User: The target is segregation and condensation protein B from Cardiobacteriaceae, possibly just one domain of it.

Target: MNTLTNRIEALLFTRNSGLSVNDIAQALNADKTAVVAALNELMKRYESSAISVVEIASGWRLQVRPDYFSDICALNHMQPVTYSRAFWETLAYIVYHQPVTRAEIDRVRGVTTNTRIYQQLFDLGWIVVAGQKEVVGRPDLLATTRAFLDDFGVQTLAELPPLSAIEQFIVAGDDNEQKK

Starting binder: MSSSAKERFKSLLRRRNSRLRSGSISSRREAGKEFLFVLFFRLFSFLLDDDDDDELNELIEEYFNEFARRIRR

How does the starting design sit?

Expert: It is a 73-residue minibinder with no reliably predicted placement on the target. All structures and binding effects here come from computation, not experiment. Each step mutates the parent, the best binder so far.

User: What does R28F/R70F do?

Expert: It ranks higher and becomes the parent. The binder now has a defined pose, with F28 in helix 2 against target D151, F152 and G153, and F70 in helix 3 against target F69 and C73. Aromatic rings plausibly suit these largely nonpolar patches better than arginines, though neither mutation can be credited alone.

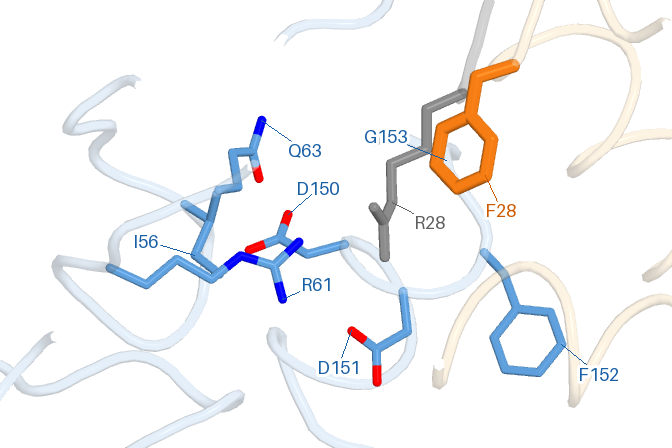
R28F near target D151, F152 and G153, with the old side chain gray, the new one orange and target residues blue. Dashes in these pictures mark polar contacts in a single prediction; some don't hold up in repeat predictions, and the text doesn't count them.

User: And L43Y, in helix 2?

Expert: The ranking is essentially unchanged, so the parent stays. L43 lies against target A92, Y93 and Y96. Tyrosine trades Y96 for L163 and a hydrogen bond to H97, while binder M1 and A68 lose contacts. Gains and losses may cancel.

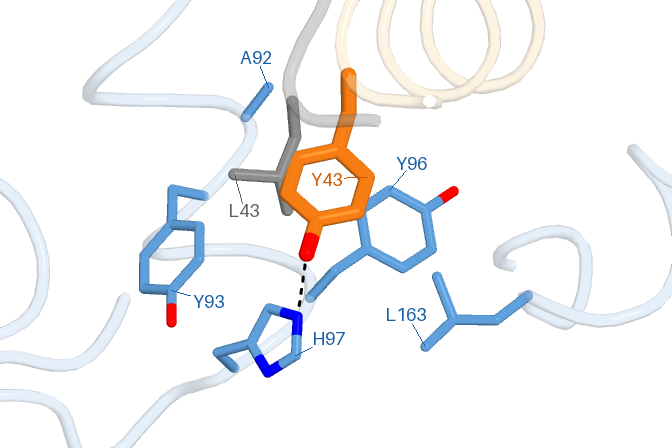
L43Y beside target A92, Y93, Y96, H97 and L163.

User: What about F35L in the same helix?

Expert: It ranks far lower. F35 rests against target W88 and F152, and with leucine the binder can no longer be placed with confidence. This aromatic cluster seems to need a ring, beyond mere hydrophobicity.

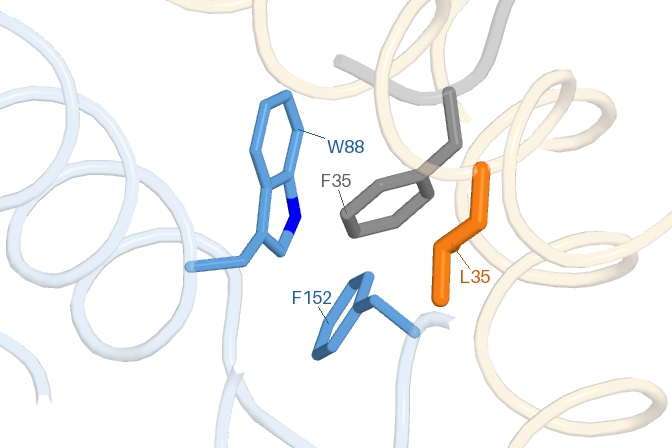
F35L with target W88 and F152.

User: Its neighbor, E34P?

Expert: The modelled interaction gets weaker. E34 touches target F169, whereas proline has no lasting contact. The pose shifts, giving binder L36, L39 and F40 new contacts while M1, F28 and R29 lose some. Proline lacks a backbone NH and may distort helix 2.

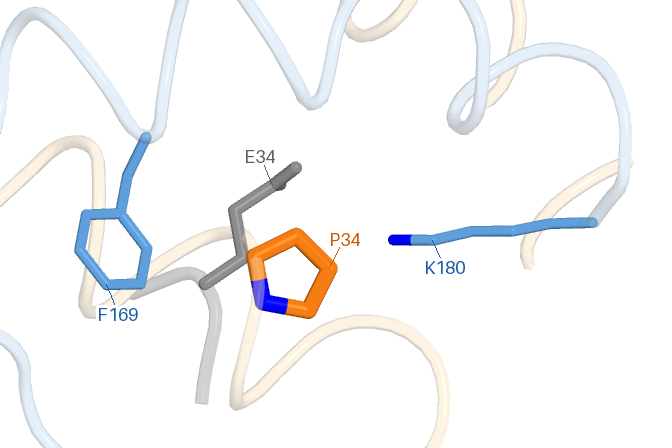
E34P near target F169 and K180.

User: How does E61L fare, in helix 3?

Expert: It is expected to enhance affinity and is carried forward. Glutamate only grazes target Y83, S84 and R85. Leucine does likewise but also reaches W88, and binder N65 gains a hydrogen bond to that tryptophan. A nonpolar neighbor may help helix 3 settle there.

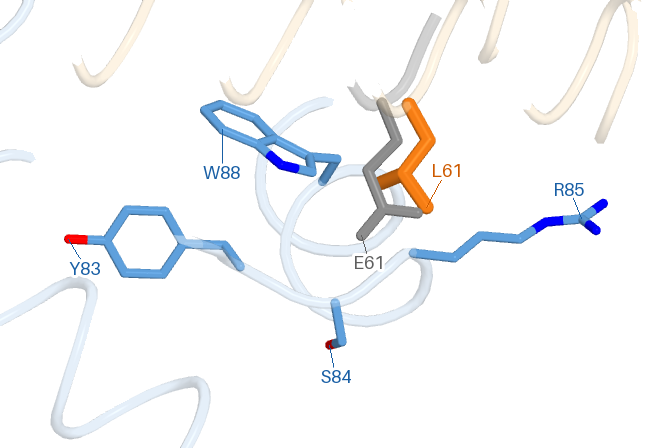
E61L beside target Y83, S84, R85 and W88.

User: Then F46S, in helix 2?

Expert: It ranks about level and is not kept. F46 lies against target E89, V108 and R109, and serine gives up those contacts, while binder R8 and F28 gain others. The ring appears dispensable on this largely charged patch.

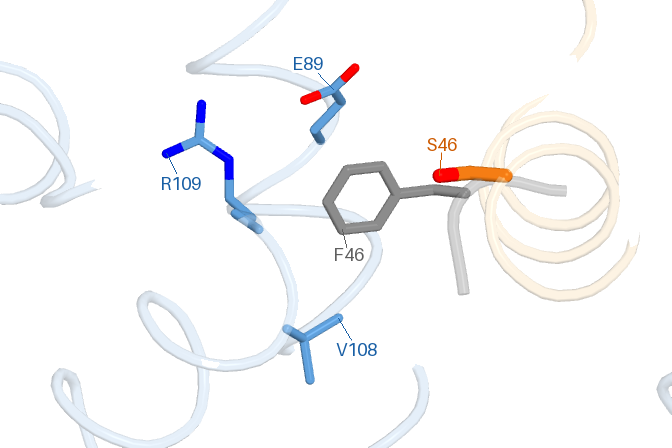
F46S with target E89, V108 and R109.

User: What happens with R29L/R69K?

Expert: The pair ranks lower. In helix 2, R29 touches target Q155 and forms a salt bridge with E159; leucine meets only G153. In helix 3, R69 hydrogen-bonds to target T82 and the V81 backbone; lysine merely brushes Q79. Either polar loss could be responsible.

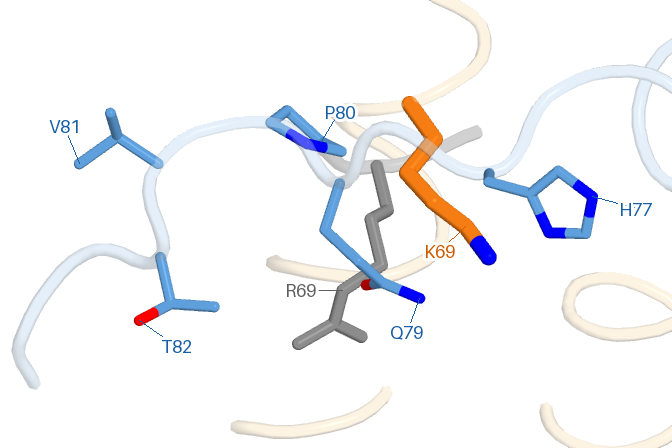
R69K near target Q79, V81 and T82.

User: And L39A, in helix 2?

Expert: This is expected to reduce affinity. L39 fits against target A92, V95 and Y96, but alanine scarcely reaches A92. It probably leaves a gap in the hydrophobic interface, and binder F9, L36 and F70 also lose contacts.

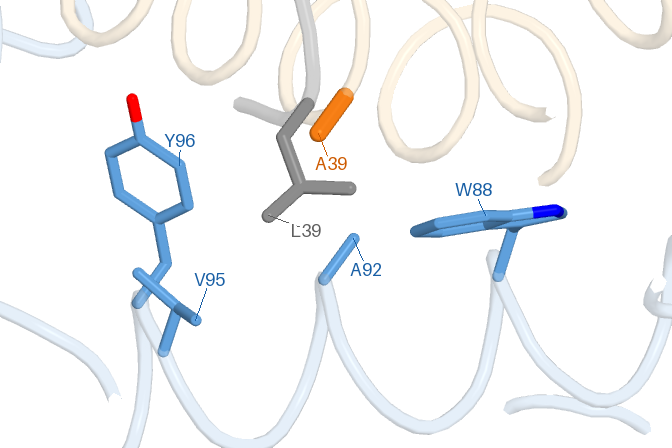
L39A with target A92, V95 and Y96.

User: What does R69V do?

Expert: The modelled interaction gets much weaker. Valine touches target I72 and N76 but cannot replace arginine's hydrogen bonds to V81 and T82. Binder R15 also loses its salt bridge to target D174. Together with the lysine variant, this suggests that arginine's reach and hydrogen-bonding head matter.

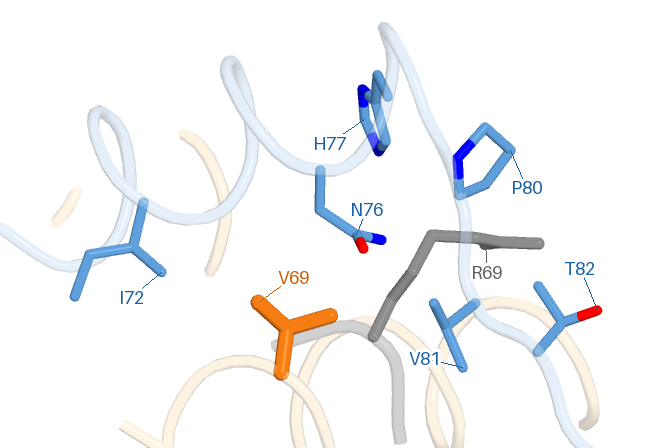
R69V among target I72, N76, V81 and T82.

User: How about L36W/I71V?

Expert: It ranks far below the parent. In helix 2, tryptophan keeps leucine's contacts with target F148, V154 and L160 and adds V95 and F152, but the backbone hydrogen bond to Y96 disappears. In helix 3, valine keeps target D151 but loses isoleucine's hold on W126 and F152. Crowding at one site or underfilling at the other could explain it.

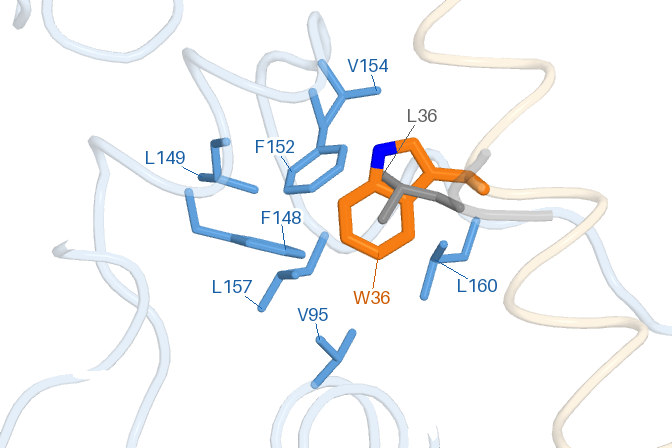
L36W among target V95, F148, F152, V154 and L160.

User: And I71R alone?

Expert: It ranks lower. Arginine still touches target W126 and adds a salt bridge to D151, but loses F152. The valine variant loses F152 too, so nonpolar contact there may be worth more than a charge pair.

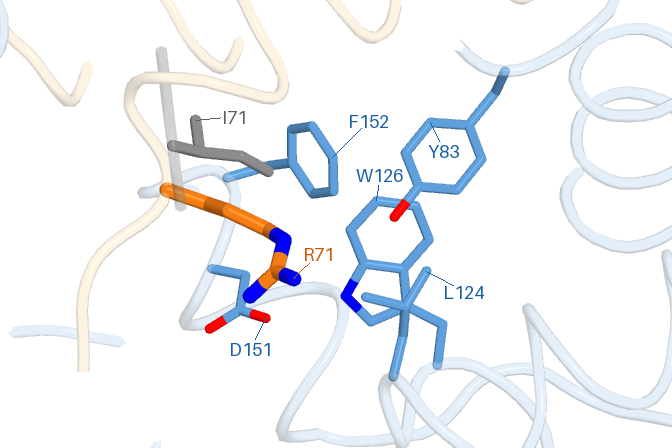
I71R with target W126, D151 and F152.

User: What about F37V, in helix 2?

Expert: Predicted affinity hardly moves, and the parent is retained. Valine keeps phenylalanine's contacts with target P161 and F169 but loses I166. Binder F40 picks up P161, perhaps compensating for the smaller side chain.

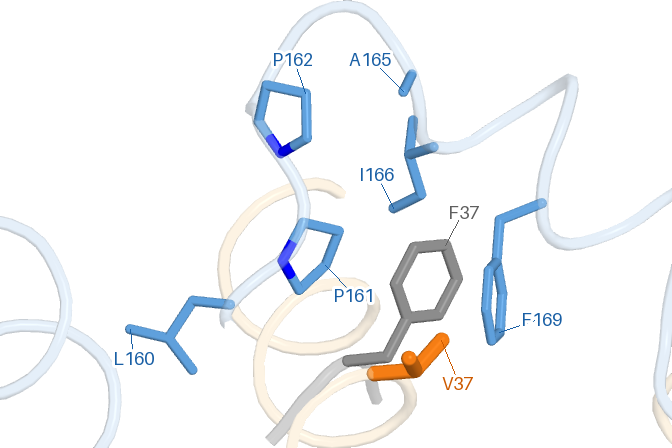
F37V beside target P161, I166 and F169.

User: Next, G23S/R73M, both in loops?

Expert: The modelled interaction weakens. Serine sits against target F69 and S70, which glycine only skims. Methionine reaches target F69 and C73 but gives up arginine's salt bridge to D151, and binder F70 loses C73. The missing bridge or glycine's lost flexibility could be the cost.

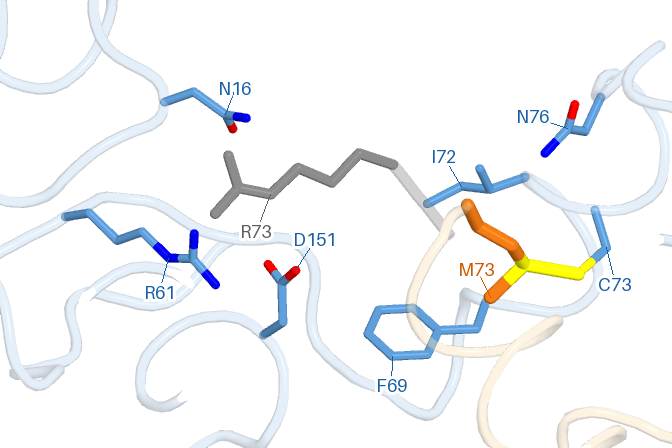
R73M near target F69, C73 and D151.

User: And the loop mutation I25S?

Expert: It ranks lower. Isoleucine lightly touches target P66 and F69, while serine has no persistent partner. Binder E34, F44 and N65 lose contacts too, so this small nonpolar contact may help steady the wider pose.

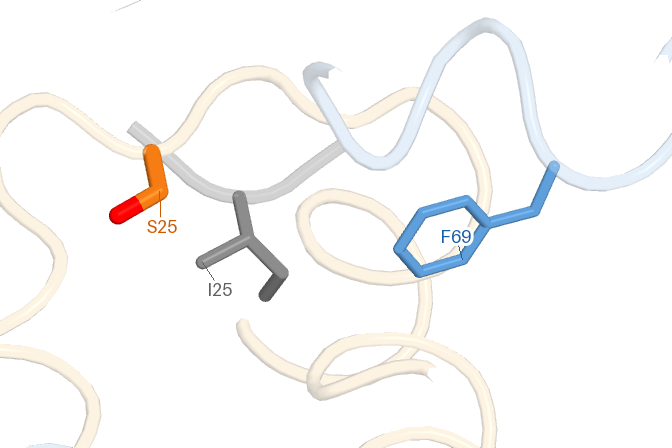
I25S with target F69.

User: What comes of L36F/F44L, in helix 2?

Expert: The modelled interaction gets stronger, making this the new parent. F36 keeps leucine's contacts with target F148, V154 and L160, preserves the backbone hydrogen bond to Y96, and adds F152. Position 44 touches target L163 either way. Phenylalanine may fill the pocket without tryptophan's excess bulk, but its contribution is not isolated.

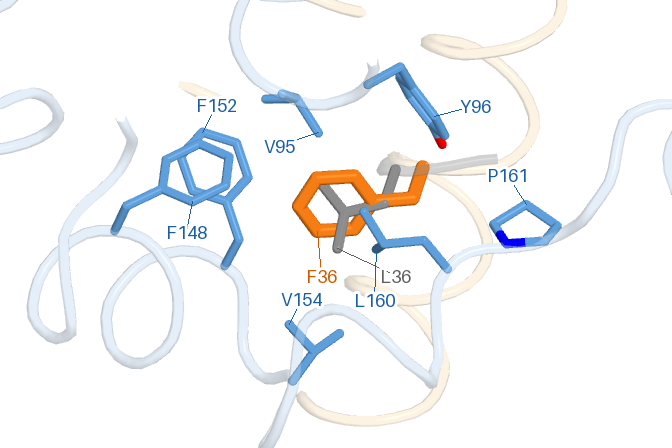
L36F among target Y96, F148, F152, V154 and L160.

User: How does R15Y/R21L do, in helix 1?

Expert: It is expected to reduce affinity. R15 forms salt bridges with target D174 and E177, while tyrosine finds no stable partner. Position 21 only swaps a faint contact with target C73 for one with S70. The lost charge pairing is the likelier cause.

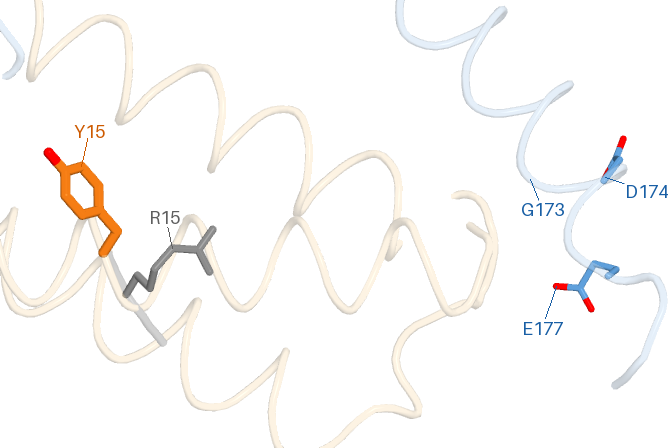
R15Y near target D174 and E177.

User: And F40M/F46Y, in helix 2?

Expert: It ranks about even, so neither mutation is kept. Methionine preserves F40's contacts with target Y96, P161, P162, L163 and I166. Y46 keeps target E89 and R109, loses V108 and adds a hydrogen bond to the R109 backbone. Both sites appear tolerant of these swaps.

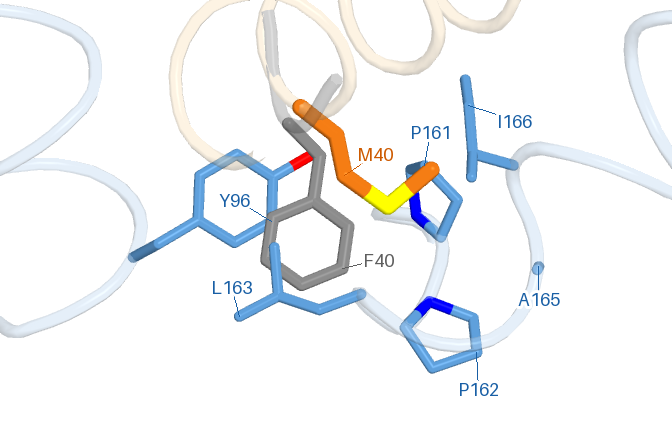
F40M among target Y96, P161, P162, L163 and I166.

User: What about L13V, in helix 1?

Expert: It ranks higher and is kept. Neither leucine nor valine has a lasting target contact, so direct contacts do not explain the gain. Binder R8 and F9 newly engage target F169, R8 also through a hydrogen bond to its backbone, which suggests a subtle repositioning of helix 1.

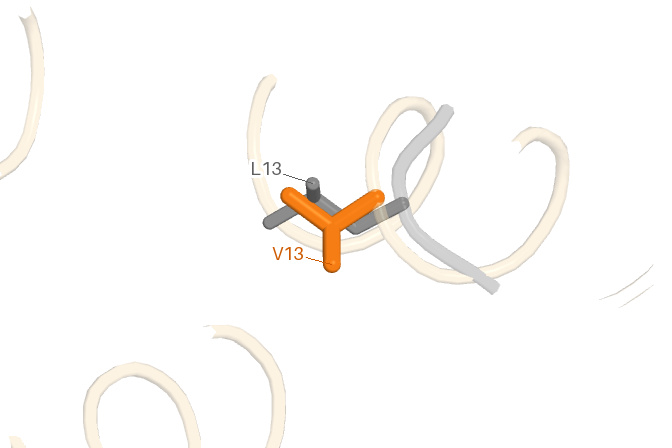
L13V, with no target residue close enough to be drawn.

User: Which design is best overall?

Expert: That last one, carrying L13V/R28F/L36F/F44L/E61L/R70F. It ranks far above the start and has a confidently predicted interface.

Final binder: MSSSAKERFKSLVRRRNSRLRSGSISSFREAGKEFFFVLFFRLLSFLLDDDDDDELNELILEYFNEFARFIRR

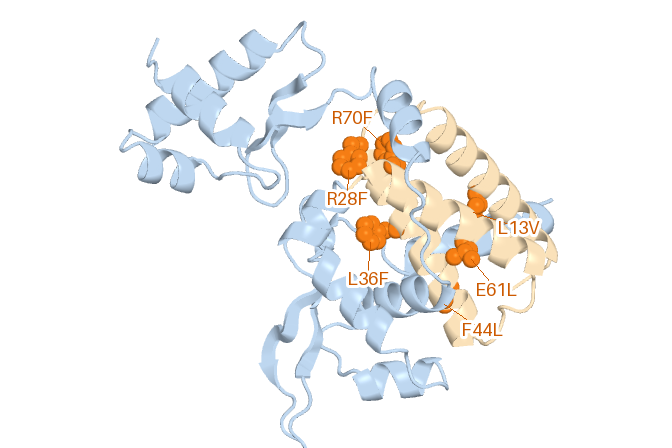
The final complex, with the target pale blue, the binder pale orange and side chains that differ from the start as orange spheres.

User: So what does this target want from a binder?

Expert: The predictions favor a hydrophobic face on helix 2: an aromatic ring at 35 against target W88 and F152, leucine at 39 by target A92, and probably phenylalanine at 36 by target F148 and L160. On helix 3, they favor leucine at 61 and isoleucine at 71, the latter against target W126 and F152. Phenylalanines at 28 and 70 help as a pair, and I25 and V13 are preferred to the alternatives tried.

Around this core, they favor arginine at 69 for hydrogen bonding to the target's V81 loop. Arginines at 15, 29 and 73 probably help by facing acidic target residues, though each changes only alongside another mutation, and R15's bridges are absent from the final model. Positions 37, 40, 43 and 46 tolerate the substitutions tried.

The predictions argue against proline at 34, shrinking 35 or 39, a charge at 71, stripping those arginines, and combining tryptophan at 36 with valine at 71.